# Minibinder mutations against peptide deformylase

The target is peptide deformylase from Desulfurella.

Target sequence: MIEIVKFPDKLLKKQSLDVDSINNEILSIADKLTFVLDYYNHCVGIAAVQIGYLTRIVAVDVSKTKNKNHGRIIMINPAILEKSLDGIVTKEGCLSIPDYLAYVSRPKKITVGYIDLNGKKQTLEAKRFEAVVIQHEIDHLDGILFIDKIASTDCLIDRI

Starting binder: NEELRREMNRLADEIVDIYNYYRDNGLPFDRSFIRQIDRVHEEMQRLVADEDDPEDLSPPIQLGGRTFYFSQFEAQ

The two are predicted to dock like this:
Amino acid sequence: MIEIVKFPDKLLKKQSLDVDSINNEILSIADKLTFVLDYYNHCVGIAAVQIGYLTRIVAVDVSKTKNKNHGRIIMINPAILEKSLDGIVTKEGCLSIPDYLAYVSRPKKITVGYIDLNGKKQTLEAKRFEAVVIQHEIDHLDGILFIDKIASTDCLIDRI
Amino acid sequence: NEELRREMNRLADEIVDIYNYYRDNGLPFDRSFIRQIDRVHEEMQRLVADEDDPEDLSPPIQLGGRTFYFSQFEAQ
């Protein structure tokens, strides 16, 4: 069973470390992220820090939505290369903050660079909801939670 | 599907109206504001729940001179 790190655990606020090589430890972390995506029915993204690893790996899968998307993506050392000026507002939550949702504004379109599990450099354009999820997960790698992006606790919505 | 787009535009206009009311009267964007936005957004979500591309039906919304779109999905 994989335990999810929960707010206010200080681990969630720490900077995750770059991956220098794709070894068995890195592959094991990626497998665990995939398990989390499959285990939680509504989970569309997870960062390694949320399962206790301060390593710059995220997994994103918005394929359960009907919108055009890139399916399941494992991103190693992801970096946002470009951002649109137009915004998108999404009601966000995460497994690490189970009691709350909040409306967050983010760039509607991004270009993200990353390394895949084969060690190859990739560039991906993401839009709308997929872009939101990727940005949310990259924020986790920088110790940024979605609740850090709201004006006050008045903006929190109780998850029922 | 012209009626559905018309209804989504009406709901987008309602969001703009709520925002402008608070801004123009110097009211805080507090929990009451968020609940009103959330009610309208949930109605949008219900209208497009069965559609093939719900986000294509999300109209642009002008808030404070910037363009925003409301996602019809929720991030986890």

Nothing here is measured: all structures and effects on binding are computed predictions.

## 1. Binder position 68

This design has aspartate in place of Phe68, a strand residue resting on target Gly87 and Val89. When it is introduced, the predicted complex is far weaker than the starting one. No reliable pose emerges, perhaps because a charge suits this nonpolar patch poorly.

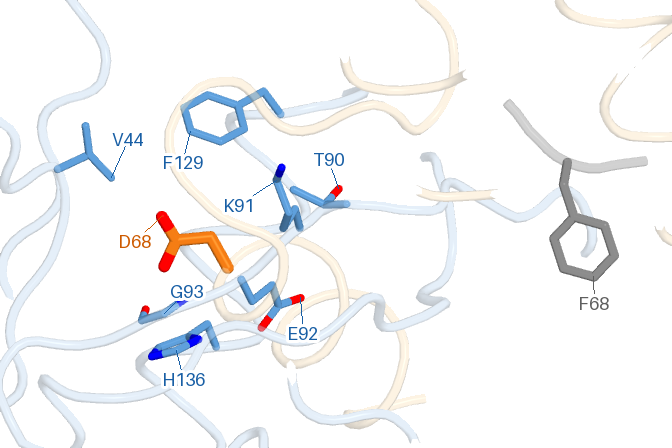
Aspartate (orange) in place of Phe68 (gray), overlaid on the earlier pose, with target residues including Lys91 and Phe129 in blue. Dashes in these pictures mark polar contacts in a single prediction; a bond that most other predictions lack is treated as absent in the text.

## 2. Binder position 30

Proline goes in place of Asp30, a loop residue grazing target Asp154. For binding, this presumably makes the design far inferior to the starting binder. It cannot be placed with confidence; proline may restrict the loop's backbone too severely.

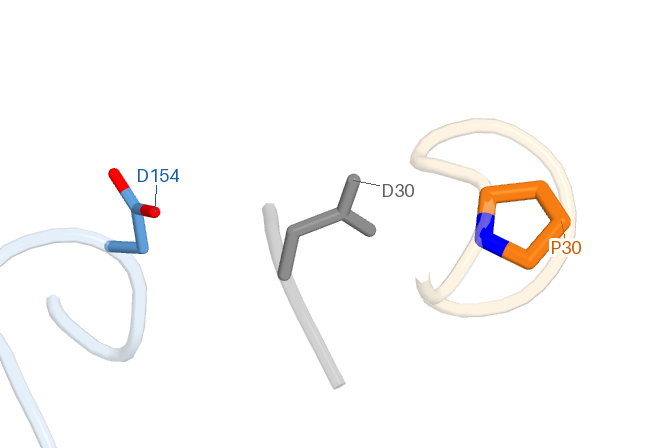
Proline in place of Asp30, overlaid on the earlier pose, with target Asp154.

## 3. Binder position 68

Threonine goes in place of Phe68, which lies against target Gly87 and Val89. Carrying it, the design is predicted to bind more strongly and becomes the current lead. Thr68 keeps the Val89 contact, and binder Tyr69 gains one with target Ile88. A small, uncharged, strand-favoring residue may help the two chains pair.

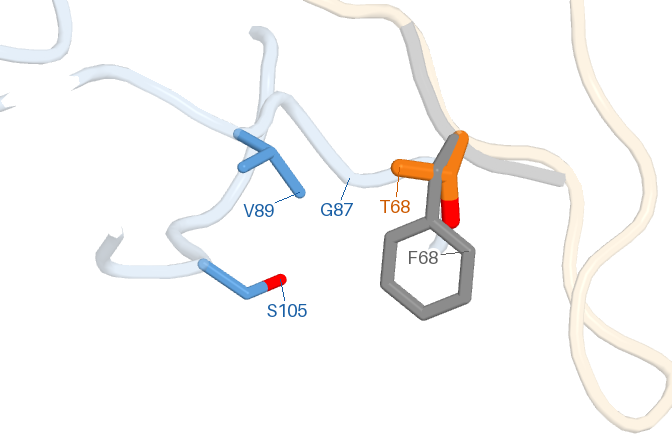
Threonine in place of Phe68, with target Gly87, Val89 and Ser105.

## 4. Binder positions 30 and 76

This design has threonine in place of Asp30, near target Asp154, and methionine in place of Gln76, which hydrogen-bonds to target Val44 and Arg159. Relative to the current lead, the pair is predicted to disfavor complex formation. Thr30 makes only glancing contacts, while Met76 trades those hydrogen bonds for packing against target Gly93, Cys94 and Leu95. That trade may be costly, but either mutation could be responsible.

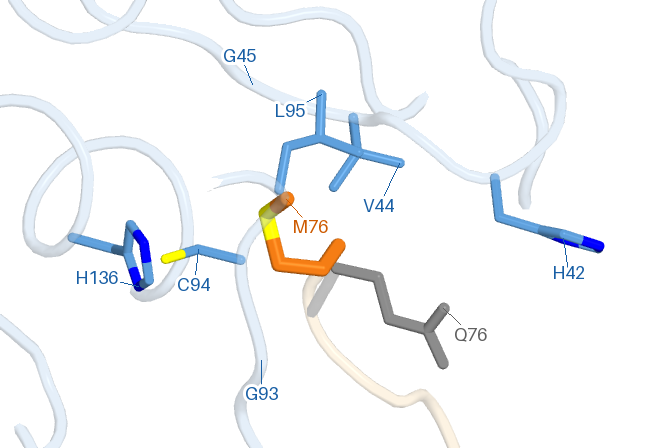
Methionine in place of Gln76, with target Val44, Gly93, Cys94 and Leu95.

## 5. Binder position 75

Leucine goes in place of Ala75, a tail residue that touches target Glu92 and Phe129 and makes backbone hydrogen bonds with Lys91 and Gly93. Carrying it, the modelled complex appears more stable, and this design becomes the current lead. Leu75 retains those contacts and reaches target Val133 and His136, probably filling space that alanine leaves empty.

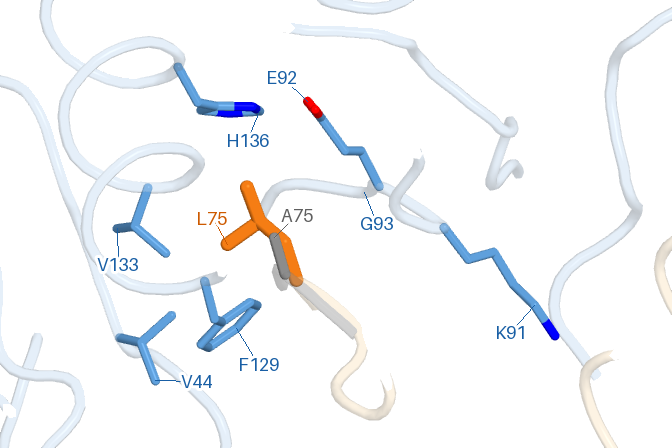
Leucine in place of Ala75, with target Phe129, Val133 and His136.

## 6. Binder positions 31 and 42

The second helix takes methionine in place of Arg31, which hydrogen-bonds to target Leu156, and arginine in place of Glu42, which forms a salt bridge with target Lys91. The call for this pair: predicted binding is about flat, so the current lead stays. Met31 lies against target Cys155, Leu156 and Ile157, while Arg42 puts positive charge beside Lys91. Added packing may offset repulsion.

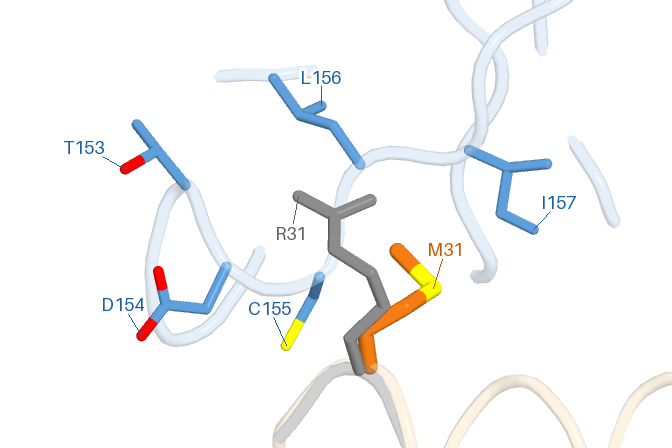
Methionine in place of Arg31, with target Cys155, Leu156 and Ile157.

## 7. Binder positions 31 and 34

Tyrosine goes in place of both Arg31, bonded to the backbone of target Leu156, and Ile34, which touches target Ile157. When both are introduced, the computed complex is weaker. Tyr31 only brushes the target, and Tyr34 meets target Tyr103 and Cys155 instead. The rings apparently fail to repay the lost contacts.

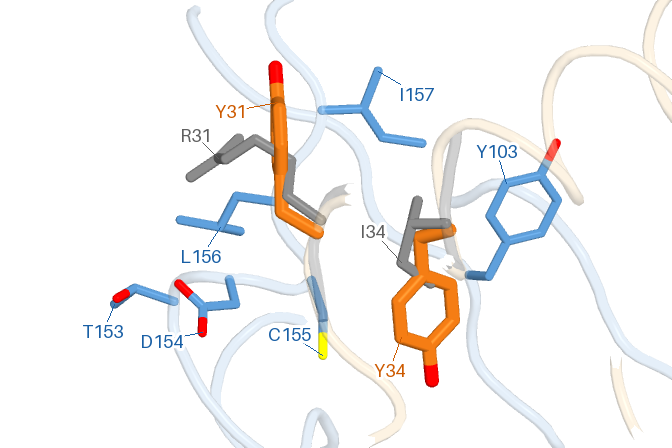
Tyrosines in place of Arg31 and Ile34, with target Tyr103, Cys155 and Ile157.

## 8. Binder positions 73 and 75

The tail takes tyrosine in place of Phe73, which contacts target Thr65, Asn67 and Phe129, and aspartate in place of Leu75, which reaches target Val133. For binding, these mutations are expected to make the design inferior to the current lead. Tyr73 and Asp75 gain hydrogen bonds to target Lys66 and His136, respectively, but Asp75 loses Val133 and sits near target Glu92 and Glu137. Repulsion is plausible, though neither mutation is tested alone.

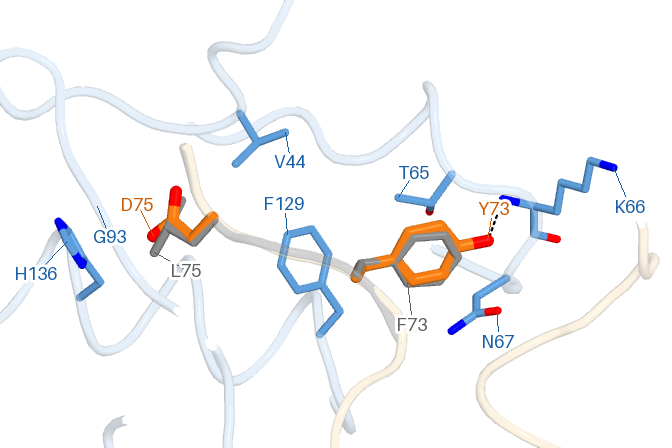
Tyrosine in place of Phe73 and aspartate in place of Leu75, with target Lys66, Phe129 and His136.

## 9. Binder position 37

Alanine goes in place of Ile37, a helix residue that just grazes target Tyr103. Carrying it, the design is predicted to be a far weaker binder than the current lead. Ala37 grazes the same residue, so the contacts do not explain the drop. Isoleucine may support the binder's own fold.

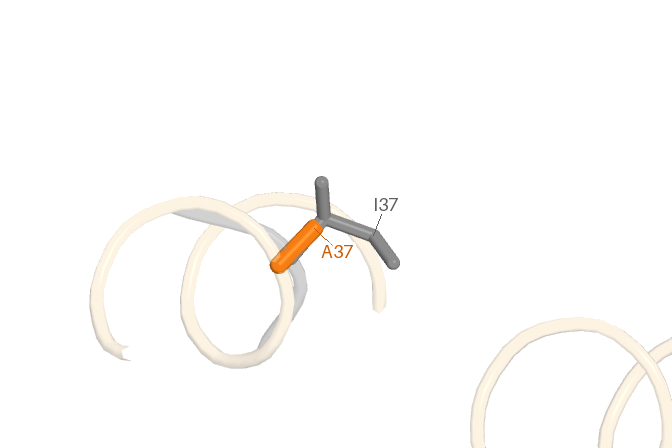
Alanine in place of Ile37, with no target residue near enough to draw.

## 10. Binder positions 66 and 74

This design has isoleucine in place of Arg66, a strand residue hydrogen-bonded to target Leu85 and Ser105, and threonine in place of Glu74, salt-bridged to target Lys91. The pair is predicted to favor complex formation and joins the current lead. Ile66 only skims target Leu85 and Gly87, while Thr74 touches Lys91 without a salt bridge. These contacts leave the gain unexplained, though both new residues are beta-branched and may steady an extended backbone.

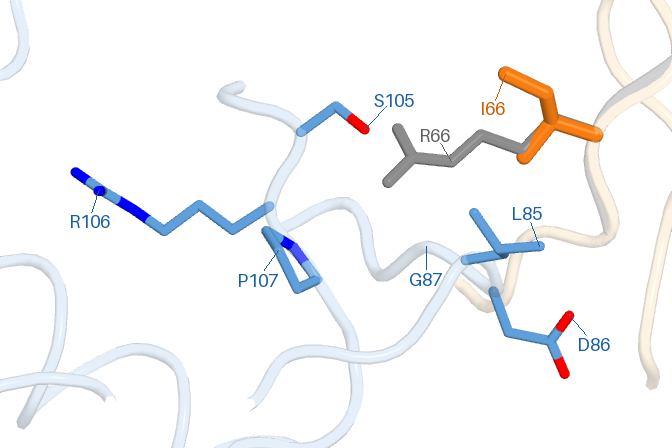
Isoleucine in place of Arg66, with target Leu85, Gly87 and Ser105.

## 11. Binder position 68

Phenylalanine returns in place of Thr68, now in only light contact with target Gly87 and Val89. Carrying it, the modelled complex appears less stable than the current lead's. The ring rests on Gly87, suggesting that extra bulk against this strand does not itself help.

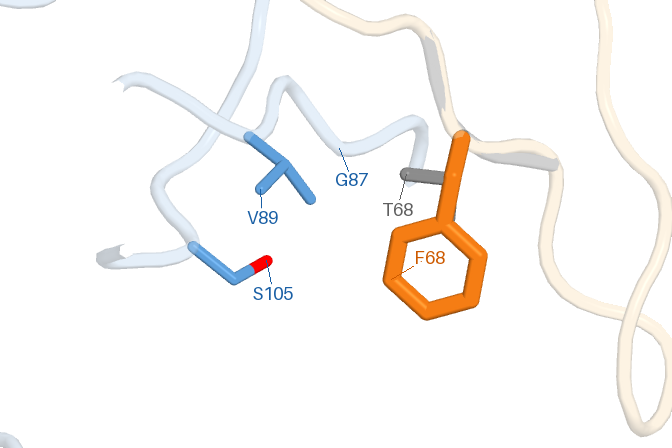
Phenylalanine in place of Thr68, with target Gly87, Val89 and Ser105.

## 12. Binder position 55

Arginine goes in place of Glu55, a loop residue that contacts target Asn67, Arg128 and Phe129 and hydrogen-bonds to the Phe129 backbone. The call here: predicted binding is down. Arg55 finds no lasting contact, and binder Thr67 loses its packing against target Asp86. Arginine's side chain cannot accept that hydrogen bond and may be repelled by Arg128.

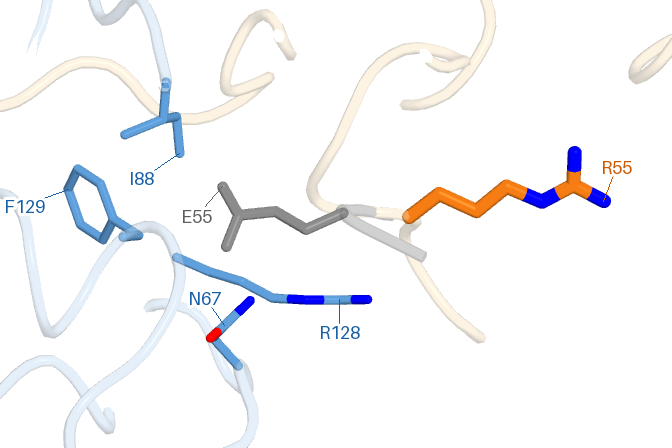
Arginine in place of Glu55, with target Asn67, Arg128 and Phe129.

## 13. Binder position 72

Methionine goes in place of Gln72, a loop residue with no persistent target contact. When it is introduced, the predicted complex is about as tight, and the current lead stays. Binder Glu55 gains a hydrogen bond to target Asn67, but Met72 remains unengaged, probably explaining the lack of effect.

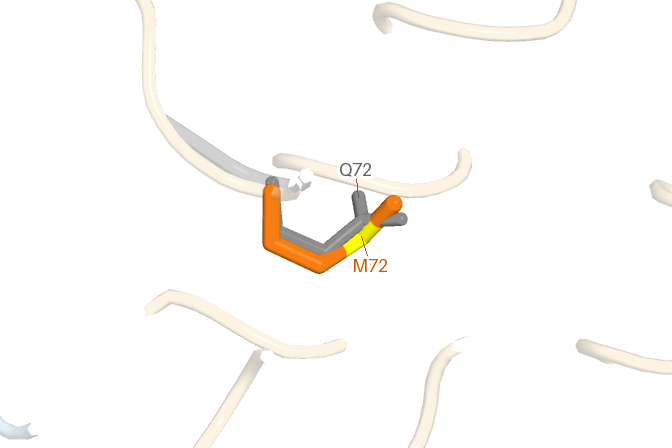
Methionine in place of Gln72, with no target residue near enough to draw.

## 14. Binder positions 31 and 34

This design has lysine in place of Arg31, now just brushing target Asp154, and leucine in place of Ile34, which touches target Ile157. In predicted binding, the pair makes the design inferior to the current lead. Lys31 settles against Asp154, and Leu34 shifts to target Cys155. Losing Ile157 may matter, as in design 7, but both designs also change binder Arg31.

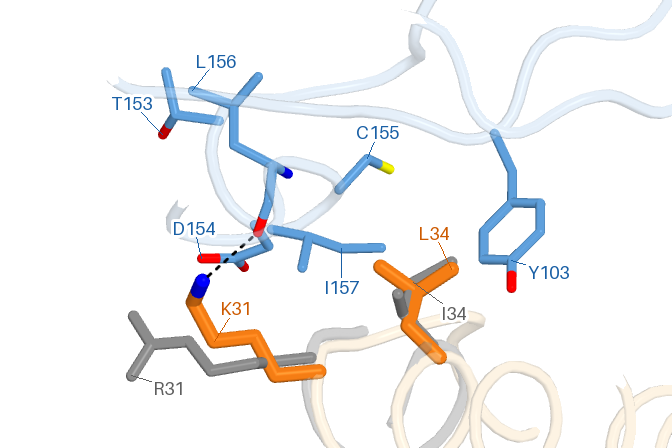
Lysine in place of Arg31 and leucine in place of Ile34, with target Asp154, Cys155 and Ile157.

## 15. Binder position 75

Valine goes in place of Leu75, which nestles among target Glu92, Phe129, Val133 and His136. Carrying it, the design is expected to bind more weakly than the current lead. Val75 misses Val133, and binder Gln76 loses a backbone hydrogen bond with target Cys94. Valine, like alanine, seems too short.

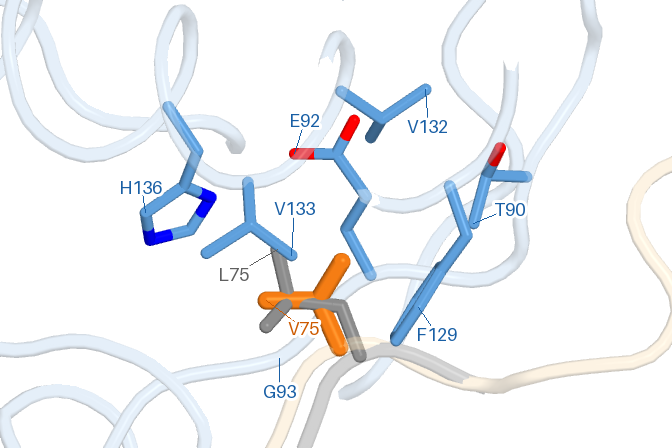
Valine in place of Leu75, with target Phe129, Val133 and His136.

## 16. Binder positions 57 and 68

This design has tyrosine in place of Leu57, a loop residue without lasting target contact, and phenylalanine in place of Thr68, which skims target Gly87 and Val89. The pair seems to leave modelled complex formation unaffected, and the current lead stays. Phe68 covers both target residues, while Tyr57 remains unengaged. Given design 11, tyrosine may compensate for phenylalanine, though the contacts do not show how.

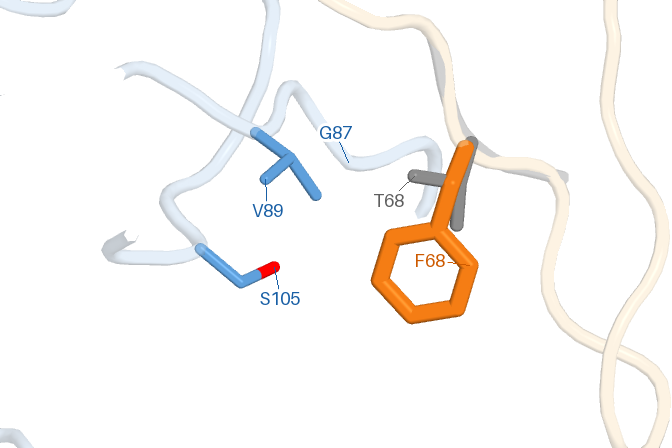
Phenylalanine in place of Thr68, with target Gly87, Val89 and Ser105.

## 17. Binder position 55

Serine goes in place of Glu55, which touches target Asn67 and Arg128 and hydrogen-bonds to target Phe129. Carrying it, the computed complex appears less stable than the current lead's. Ser55 keeps only the Arg128 contact. Together with design 12, this suggests that glutamate's reach and charge both matter.

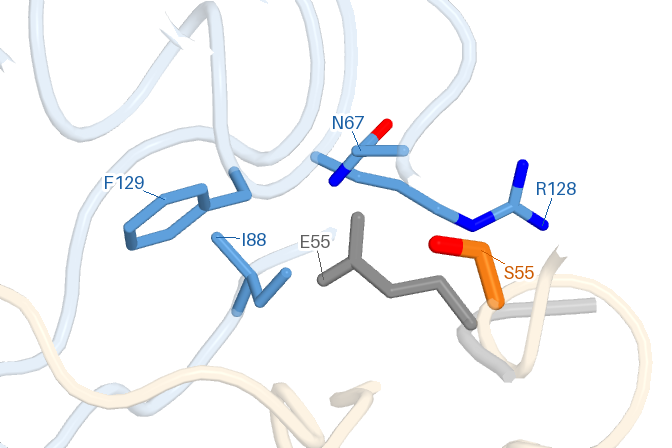
Serine in place of Glu55, with target Asn67, Arg128 and Phe129.

## What the predictions favor

Design 10 is best overall, with predicted binding far better than at the start. It carries Ile66, Thr68, Thr74 and Leu75.

Final binder: NEELRREMNRLADEIVDIYNYYRDNGLPFDRSFIRQIDRVHEEMQRLVADEDDPEDLSPPIQLGGITTYFSQFTLQ

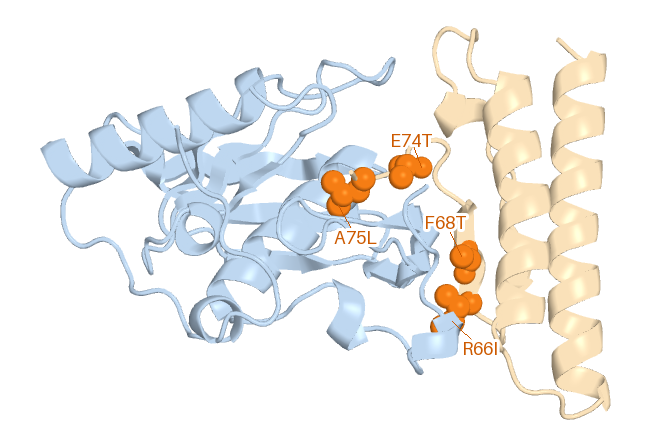
The final complex, with the target pale blue, the binder pale orange and the mutated side chains as orange spheres.

The predictions favor an extended binder segment whose backbone, at positions 67, 69, 71 and 75, pairs with the target from Gly87 to Gly93. Along it, they prefer threonine at 68 and a hydrophobic residue at 75 long enough to reach target Val133. Binder Ile66 and Thr74 are supported only as a pair.

Elsewhere, they favor glutamate at binder position 55, beside target Arg128 and Phe129. The best design also keeps binder Ile34 against target Ile157, and binder Asp38, His41 and Glu42 around target Lys91 and Tyr103, though none is tested alone.

In the binder, the predictions argue most strongly against aspartate at 68, proline at 30 and alanine at 37. The last two suggest that positions with almost no target contact can still be essential.